The surface that this antibody Fv covered on the target, an Xcc1710-like domain-containing protein from a Gammaproteobacteria bacterium, combined strands, helices and a proline-containing loop. Much of it was hydrophobic, interrupted by hydroxyl groups and acidic side chains. The structures and binding changes described here came from computational modelling of the interface, and none was measured.

Target sequence: MELTKDNSNNNNFIKNYENHIVYIGNSVYKKNIIISRRKIDVWNIIGIESLSIDDFSLILDLNPEIVIVGTGDKFLSPNPEILYNLNNNNIGLEYMITESACKTFNVLLSENRNVVAALYL

Starting Fv: VH: QVQLVESGGGLVQPGGSLRLSCAASGFSISFLQMSWVRQAPGKGLEWVSAIGGGAGDTYYADSVKGRFTISRDNSKNTLYLQMNSLRAEDTAVYYCARLGGSSYYEELIGVWGQGTLVTVSS VL: QSALTQPASVSGSPGQSITISCTGTSSDVEYLRYVSWYQQHPGKAPKLMIYGDKYRPSGVSNRFSGSKSGNTASLTISGLQAGDEADYYCSSEAYGEPYHVFGTGTKVEIK

Structure prediction before any mutation:
């Protein structure tokens, strides 16, 4: 009997977010991550309040249509220079608390959009 | 064409209720931060409320907390402001807007509707 | 709710440059966070001229420039024209807060 699905389900849909932990497939993530349809990377940032354009280098390499930034449990605004630089590269940028970012990522992924989420946990 | 259109304004007595609508066209509001801003006649701009992207966390100015409720209906691409327990000082033109900050497209930064007048008077 | 302080009016002659100031006056706006500037003609909705302290949206003339130093932001209009006669408002996000505060407004007059 062929499994019809591990390959058809290798999209990185987020199963759950709770207690600062993200659940994707059978994996658990407790560190900040950058997530796209097929890739998950560690997001090595000093802190969510001190983001710079250099913290988006992996995201620029992925060249998504849109980046969803999850800012943790409370709203934070990043430096407008980040917004300006991403828009100049034709990359959309939206910020929200991490719980909302997880839900929004799944919706955009299900619509076959080229989305990246950068999640502060 | 990107456009926001408010409706639902009118004359209402103190203590009354009113629901404002803001219909968006040319873009989807489903994951965008959207705001209400008001302007009393002859006065300046005052931020009233915002709804966040995604799950839609809500935020209110102290002057309206507990009386006003922001919401949206993604299937109608429409933002709402439910205003209860209205007071004379709530008399203003109410705008829906994308305020400065993050944006999915640059043309969405700073998009405002035309406004709808709310008058609270006996 | 606090408001950012702006002069009530500023005037200039055609072709001159003028500057409008915007200063935080309370703990909610003690620091100016990402400042925007809006132009409003009578009976019209505000139009965004500057966001993020100094960035112009597409379609806004480079005669408009924004800057910020300390707790004061400035909008400069160079080459003043009749169409620039309007009310101008600054706004800021509160530091660490998800809400906005508008300035008191400045009427620009051409003389």
């Amino acid at each position: 009997m062929e499994l019809t699905k591990d390959n058809s389900n290798n999209n990185n849909f987020i199963k759950n977010y709770e207690n600062h932990i993200v659940y994707i497939g059978n994996s658990v993530y407790k560190k900040n991550i950058i997530i796209s349809r097929r890739k998950i990377d560690v997001w090595n940032i000093i802190g969510i309040e001190s983001l710079s354009i250099d913290d988006f280098s992996l995201i620029l390499d992925l060249n998504p249509e849109i980046v969803i930034v999850g800012t943790g449990d409370k709203f934070l605004s990043p430096n407008p220079e980040i917004l300006y630089n991403l828009n100049n590269n034709n990359i959309g940028l939206e910020y929200m608390i991490t719980e909302s970012a997880c839900k929004t990522f799944n919706v955009l992924l299900s619509e076959n959009r080229n989305v990246v989420a950068a999640l502060y946990l | 064409q990107v456009q926001l259109v408010e409706s639902g304004g009118g004359l209402v007595q103190p203590g009354g209720s009113l629901r404002l609508s803001c219909a968006a066209s040319g873009f989807s509001i489903s994951f965008l931060q959207m705001s209400w801003v008001r302007q009393a006649p002859g006065k300046g701009l005052e931020w009233v409320s915002a709804i966040g992207g995604g799950a839609g966390d809500t935020y209110y100015a102290d002057s309206v907390k507990g009386r006003f409720t922001i919401s949206r209906d993604n299937s109608k691409n429409t933002l709402y402001l439910q205003m209860n327990s209205l007071r004379a000082e709530d008399t203003a033109v109410y705008y829906c807007a994308r305020l400065g900050g993050s944006s999915y497209y640059e043309e969405l930064i700073g998009v405002w509707g035309q406004g709808t007048l709310v008058t609270v008077s006996s | 709710q606090s408001a950012l302080t702006q002069p009530a009016s500023v005037s200039g002659s055609p072709g001159q440059s003028i500057t409008i100031s915007c200063t935080g006056t309370s703990s909610d706006v003690e620091y100016l966070r990402y400042v925007s500037w809006y132009q409003q003609h009578p009976g019209k909705a505000p139009k965004l001229m500057i966001y993020g302290d100094k960035y112009r949206p597409s379609g806004v003339s480079n005669r408009f420039s924004g800057s910020k130093s300390g707790n004061t932001a400035s909008l400069t209009i160079s080459g003043l024209q009749a169409g620039d006669e309007a009310d101008y408002y600054c706004s800021s996000e509160a530091y660490g807060e998800p809400y906005h505060v508008f300035g008191t407004g400045t009427k620009v007059e051409i003389k």

Numbering is sequential along each chain. Binder residues are marked VH or VL, and unmarked residues belong to the target. At the outset, VH Arg98 formed a salt bridge with Glu94 on a strand, while VH Phe31 lay against Ile66 and Thr104. VL Tyr34 followed the stretch from Ser77 to Pro80, and VL Tyr55 covered Pro80 and Tyr84. Each step was made on, and compared with, the current lead, initially this Fv.

The first step, VH Gly53Val/Ser102Gly/Tyr104Gly, decreased predicted affinity. In CDR-H3, VH Tyr104 had rested on Glu65 and Ile66; glycine gave up that packing, although it made a backbone hydrogen bond with Leu93. The other two positions only grazed the target before and after. Losing the ring, or loosening the loop with two glycines, may have been responsible. The starting Fv remained the current lead.

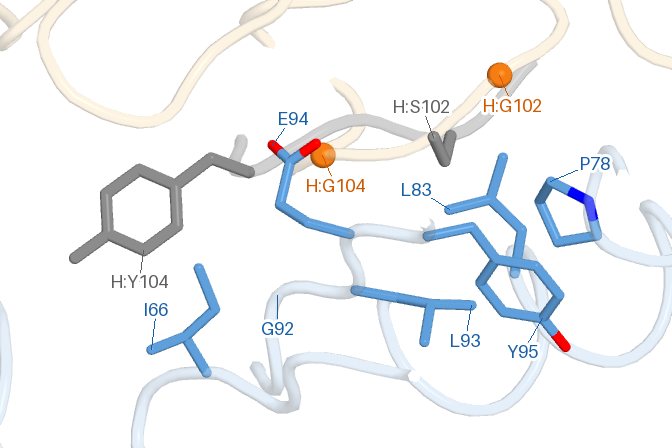
VH Tyr104Gly and Ser102Gly near Ile66, Leu93 and Glu94, with old side chains in gray, new ones in orange and target residues in blue. Dashes in these pictures mark polar contacts in a single prediction; the discussion ignores those that don't recur across predictions.

VH Gly52Ser/Gly54Tyr with VL Lys54Ser was predicted to be beneficial. In CDR-H2, VH Gly54 had only skimmed the target, whereas tyrosine lay against helix residues Thr104 and Val107 and made a backbone hydrogen bond to Thr104. VH Ser52 came lightly against Tyr95 and Met96, and VL position 54 still had no steady contact. Elsewhere, VH Phe31 reached Ile68 and VH Asp57 hydrogen-bonded to Ser100. A better seating of CDR-H2 on the helix was a plausible explanation, and all three changes were carried forward.

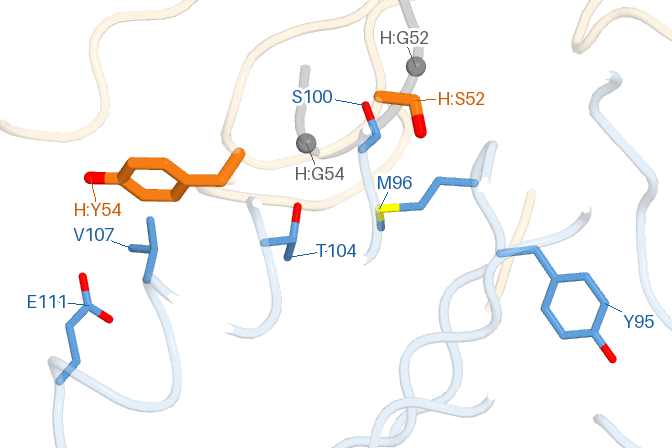
VH Gly54Tyr and Gly52Ser beside Tyr95, Met96, Thr104 and Val107.

Predicted affinity increased again with VH Gln33Val alone. This CDR-H1 position kept its backbone hydrogen bond to Glu94 and added packing on Phe75, a ring that probably suited a compact hydrocarbon better than a polar amide. CDR-H3 gained too: VH Ser103 hydrogen-bonded to the Leu93 backbone, the VH Tyr104 backbone bonded to Asn87, and VH Tyr105 settled on Gly92. The variant became the current lead.

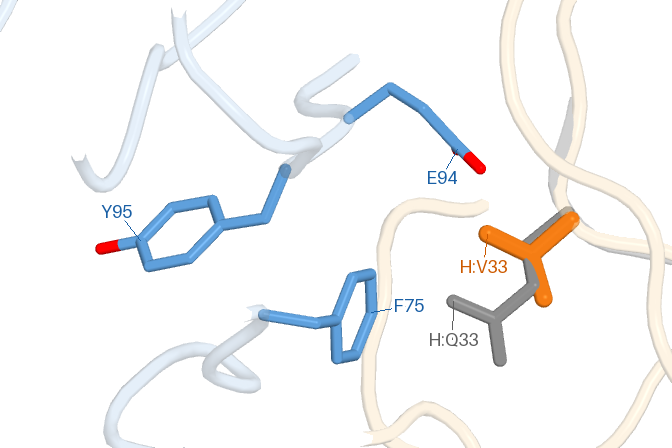
VH Gln33Val with Phe75, Glu94 and Tyr95.

VH Phe31Trp/Ser102Phe with VL Arg33Met was expected to reduce affinity. Tryptophan retained the contacts of VH Phe31 with Ile66, Ile68, Glu94 and Thr104 but lost Leu108. VH Phe102 found Asn87, while VL Met33 lost a slight contact with Leu76. The VH Ser103 bond to Leu93 disappeared, as did packing by VH Tyr105 on Gly92 and VL Tyr95 on Lys74. The larger rings may have disturbed the fit, and the changes were dropped.

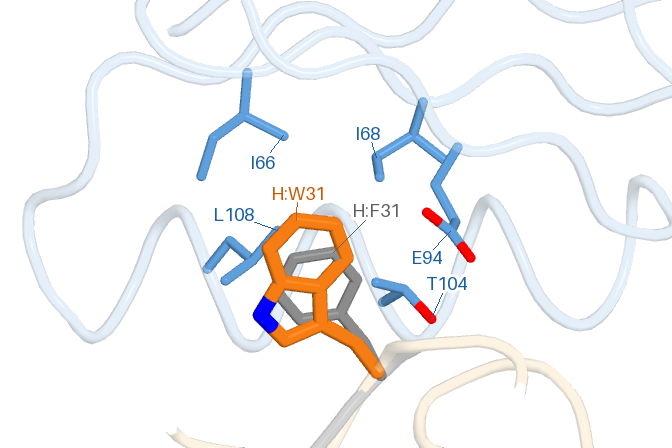
VH Phe31Trp among Ile66, Ile68, Thr104 and Leu108.

The next step, VH Tyr54Asp/Gly101Pro/Tyr105Pro, was predicted to be deleterious. VH Asp54 preserved the contacts with Thr104 and Val107, but not those the tyrosine had by then made with Leu108 and Glu111. VH Pro101 gained packing on Ser77 and Pro78, whereas VH Pro105 left Gly92, and the VH Tyr104 bond to Asn87 was lost. Proline restricts the backbone and lacks an amide hydrogen, so two may have constrained CDR-H3 unfavorably. The current lead stood.

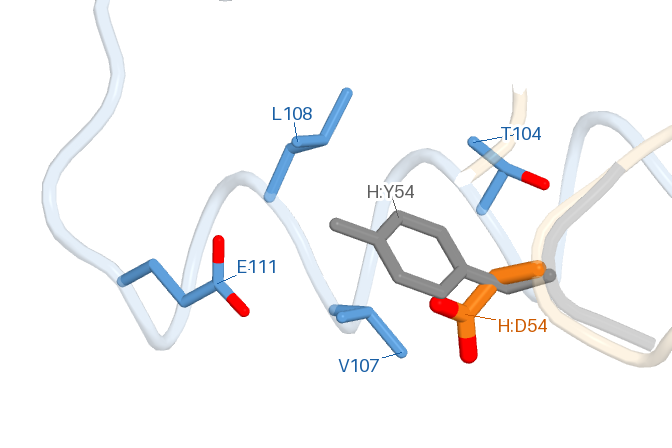
VH Tyr54Asp facing Thr104, Val107, Leu108 and Glu111.

A large decrease in predicted affinity followed VH Phe31Ile/Gly53Tyr/Ser103Met, which was set aside. The variant could not be placed reliably on the target, so its contacts were unknown. It had removed the VH Phe31 ring and the VH Ser103 hydroxyl that bonded to Leu93, and added bulk at VH position 53, close to Met96 and Thor104's helix. Any of these could have upset the fit.

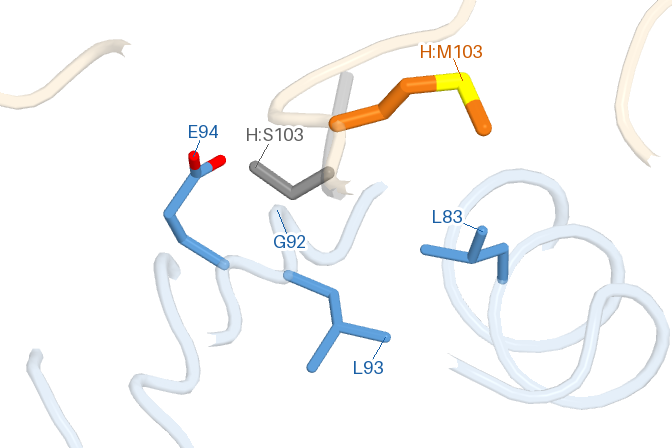
VH Ser103Met near Leu83, Leu93 and Glu94.

VH Arg98Asn with VL Arg33Lys/Glu97Thr was predicted to be strongly deleterious and was also discarded. Again the binding geometry was uncertain. The two VL residues had only brushed Leu76 and Phe75, whereas VH Arg98 had paired with Glu94. Short, neutral asparagine cannot form that salt bridge, making it the likeliest cause, though an unproven one.

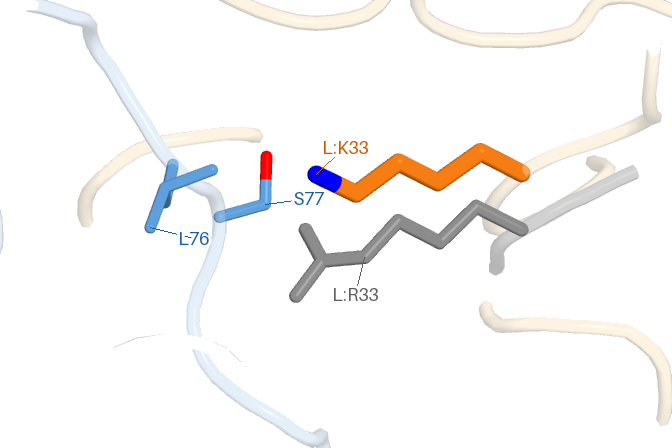
VL Arg33Lys beside Leu76 and Ser77.

Combining VH Tyr104Asn with VL Arg33Ser/Tyr55Phe was expected to reduce affinity sharply. VH Asn104 lost the backbone bond to Asn87 and touched its surroundings only lightly. VL Phe55 kept Pro80 but exchanged Tyr84 for Glu81, and VL Ser33 made no steady contact. VH Ser103 also lost its bond to Leu93, and VL Tyr34 its packing on Pro78. The interface appeared to loosen across both chains, and the current lead was retained.

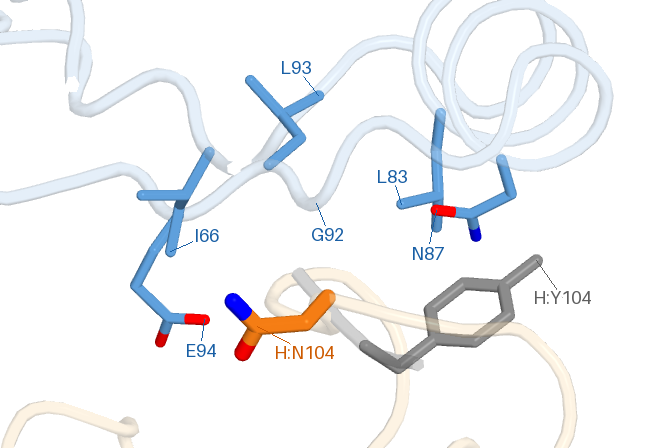
VH Tyr104Asn near Ile66, Asn87, Gly92 and Leu93.

Predicted affinity also fell steeply for VH Arg98Glu/Tyr104Phe with VL Glu93Pro. The charge reversal abolished the salt bridge to Glu94, and VL Pro93 packed on Ser77 where glutamate had hydrogen-bonded to it. VH Phe104 lay against Ile66 and Gly92 but lost the bond to Asn87. A new hydrogen bond from VH Ser102 to Glu94 apparently could not make up for the missing polar contacts, and nothing was carried forward.

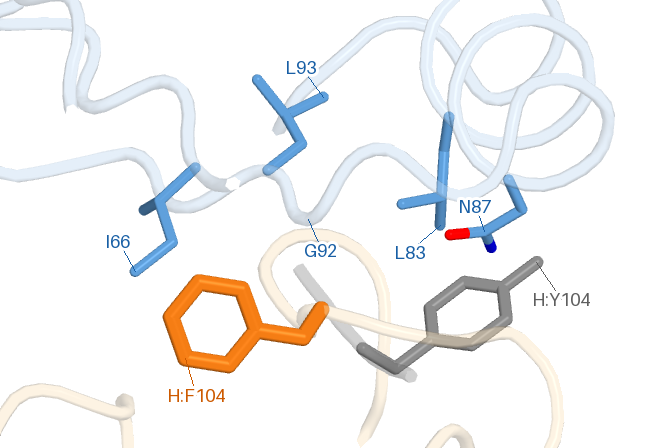
VH Tyr104Phe with Ile66, Asn87 and Gly92.

VH Phe31His/Tyr54Trp with VL Arg33Ser brought a large reduction in expected affinity, leaving the current lead in place. No dependable model of the complex emerged. Histidine is more polar than phenylalanine and may have suited the Ile66, Ile68 and Leu108 patch poorly, but the bulkier VH Trp54 or the VL change could also have contributed.

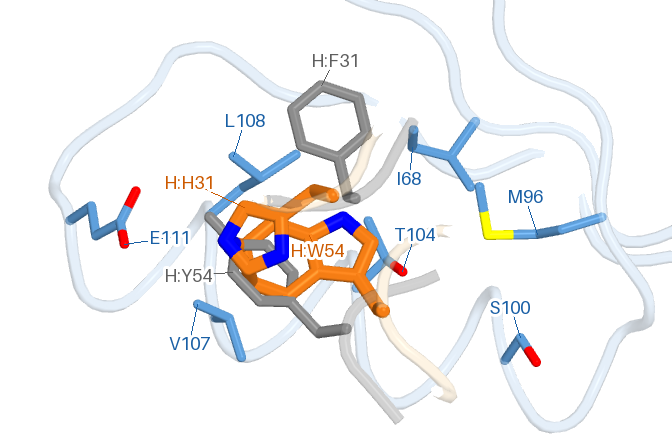
VH Tyr54Trp and Phe31His near Ile68, Thr104, Val107 and Leu108.

VH Ser102Tyr/Ile109Arg with VL Tyr99Arg was expected to enhance affinity. VH Ser102 had only grazed Leu83, whereas tyrosine packed against Phe75 and Ser77. VH Arg109, long and rich in hydrogen-bond donors, reached Asn87 from a position that had lacked steady contact. VL position 99 stayed clear of the target. The gains seemingly outweighed the loss of the VH Ser103 bond to Leu93 and of VL Tyr95 packing on Lys74. All three changes entered the current lead, though their separate contributions were unknown.

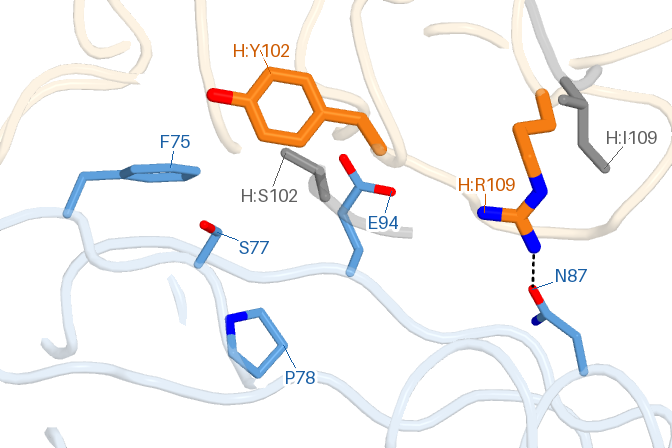
VH Ser102Tyr and Ile109Arg with Phe75, Ser77 and Asn87.

The single change VH Tyr104Asp decreased predicted affinity and was not kept. In the current lead, this tyrosine packed on Ile66 and Gly92, hydrogen-bonded to Arg113 and paired its backbone with that of Leu93. Aspartate lost these contacts and put a negative charge near Glu94, while VH Tyr102 shifted from Phe75 to Leu83. Lost packing and charge repulsion probably both played a part.

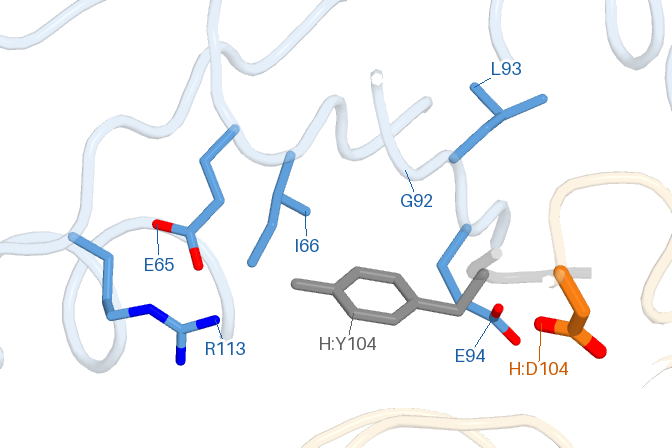
VH Tyr104Asp among Ile66, Leu93, Glu94 and Arg113.

VH Ser52Gly/Ser103Leu with VL Glu93Ser was predicted to be highly deleterious. VH Gly52 lost light contacts with Phe75, Tyr95 and Met96, and VH Leu103, like serine, only skimmed the target. VL Ser93 kept the hydrogen bond to Ser77 without the packing. Elsewhere, VH Val33 left Phe75 and VH Tyr104 left Ile66. These indirect losses may have mattered, since the local differences hardly explained so large an effect. The variant was dropped.

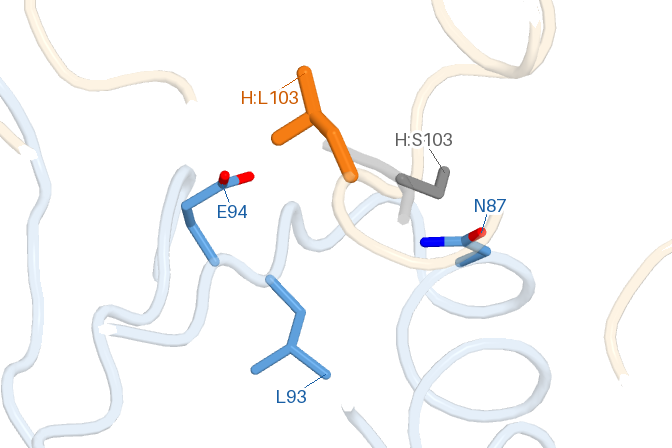
VH Ser103Leu beside Asn87, Leu93 and Glu94.

With VH Arg109Tyr and VL Arg33Asn/Tyr55Asp, predicted affinity decreased greatly. VH Tyr109 lost the hydrogen bond to Asn87, and VL Asn33 lost a slight contact with Ser77. In CDR-L2, the VL Tyr55 ring had covered Pro80 and Tyr84, a largely nonpolar surface that small, charged aspartate scarcely reached. VH Tyr102 also left Phe75. The losses probably added up, and the current lead was unchanged.

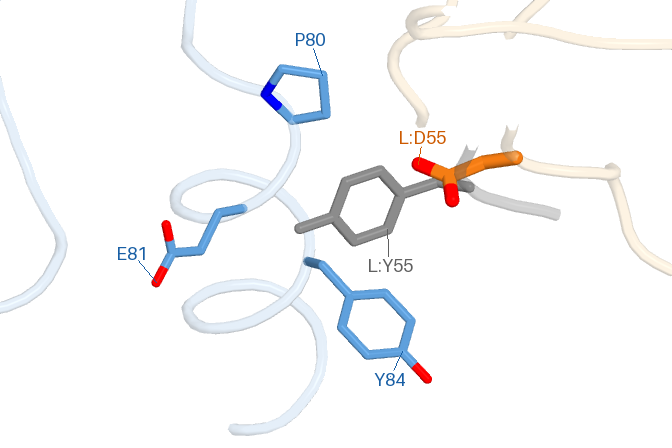
VL Tyr55Asp facing Pro80, Glu81 and Tyr84.

VL Tyr34Leu was predicted to be neutral. In CDR-L1, leucine kept the packing on Pro80 but gave up Pro78 and Asn79, while VH Phe31 gained Met96. A smaller hydrophobic side chain thus seemed sufficient here, but it offered no advantage, and tyrosine stayed.

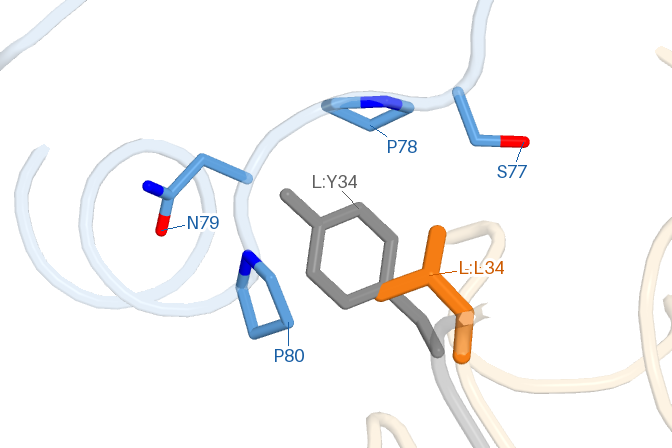
VL Tyr34Leu along Ser77, Pro78, Asn79 and Pro80.

VH Tyr54Asp, now on its own, left predicted affinity essentially unchanged and was not adopted. Both residues packed on Thr104 and Val107 and made the backbone hydrogen bond to Thr104, so the ring appeared dispensable. This suggested that the prolines had caused the earlier decrease involving this change, although the current lead had since altered.

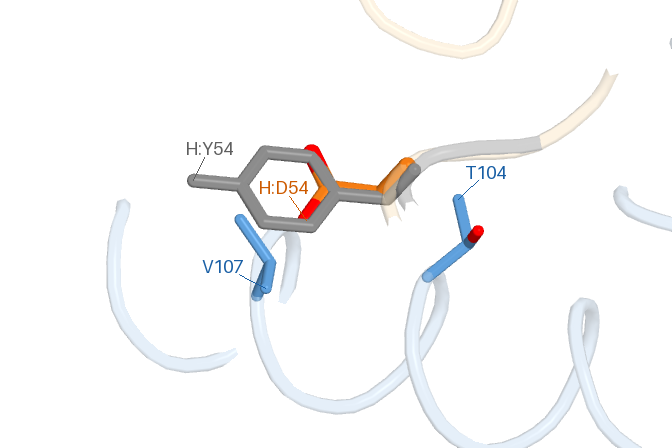
VH Tyr54Asp beside Thr104 and Val107.

VH Phe31His/Asp57Phe with VL Tyr95His was expected to reduce affinity severely, and the current lead was kept. The variant's position on the target was uncertain. VH Phe31 had packed on Ile68 and Leu108, VH Asp57 had bonded to Ser100 and lain against Ile97, and VL Tyr95 had bonded to Glu49 and lain against Leu76. With all three altered, no single cause could be identified.

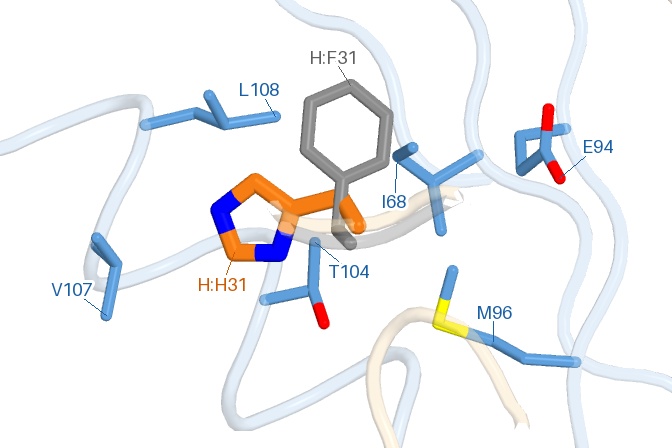
VH Phe31His, with the variant laid onto the earlier design's pose, near Ile68, Thr104 and Leu108.

The best design overall carried VH Gln33Val/Gly52Ser/Gly54Tyr/Ser102Tyr/Ile109Arg and VL Lys54Ser/Tyr99Arg. Its predicted affinity was far higher than that of the starting Fv, and its interface was modelled with confidence.

Final Fv: VH: QVQLVESGGGLVQPGGSLRLSCAASGFSISFLVMSWVRQAPGKGLEWVSAISGYAGDTYYADSVKGRFTISRDNSKNTLYLQMNSLRAEDTAVYYCARLGGYSYYEELRGVWGQGTLVTVSS VL: QSALTQPASVSGSPGQSITISCTGTSSDVEYLRYVSWYQQHPGKAPKLMIYGDSYRPSGVSNRFSGSKSGNTASLTISGLQAGDEADYYCSSEAYGEPRHVFGTGTKVEIK

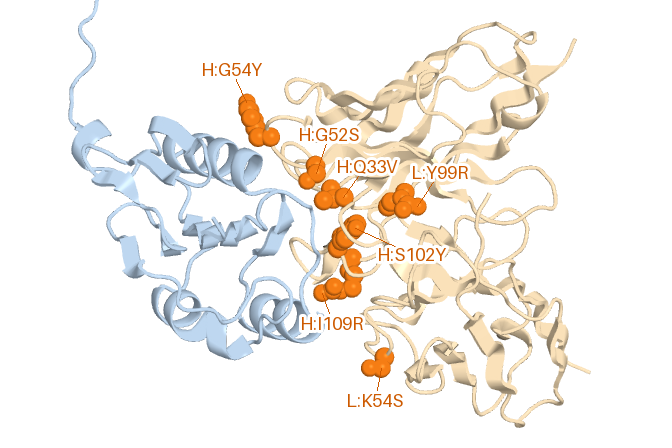
The whole final complex, with the target in pale blue, the binder in pale orange and side chains that differ from the start as orange spheres.

The predictions favored a binder that paired Glu94 with VH Arg98 and met the surrounding nonpolar surface with well-fitted side chains: VH Val33 and Tyr102 on Phe75, VH Phe31 on Ile68 and Leu108, VH Tyr104 on Ile66, and VL Tyr55 on Pro80 and Tyr84. Hydrogen bonds from VH Asp57 to Ser100, VH Arg109 to Asn87 and VL Glu93 to Ser77 completed the interface. Support was most direct for valine at VH position 33 and for tyrosine over aspartate at VH position 104; the other preferences rested on combined changes. VH position 54 accepted tyrosine or aspartate, each making the backbone bond to Thr104, and VL position 34 accepted tyrosine or leucine against Pro80. The models argued against negative charge near Glu94 and, less directly, against replacing VH Phe31 or Arg98, enlarging VH Gly53 or Ser103, or introducing pairs of glycines or prolines into CDR-H3.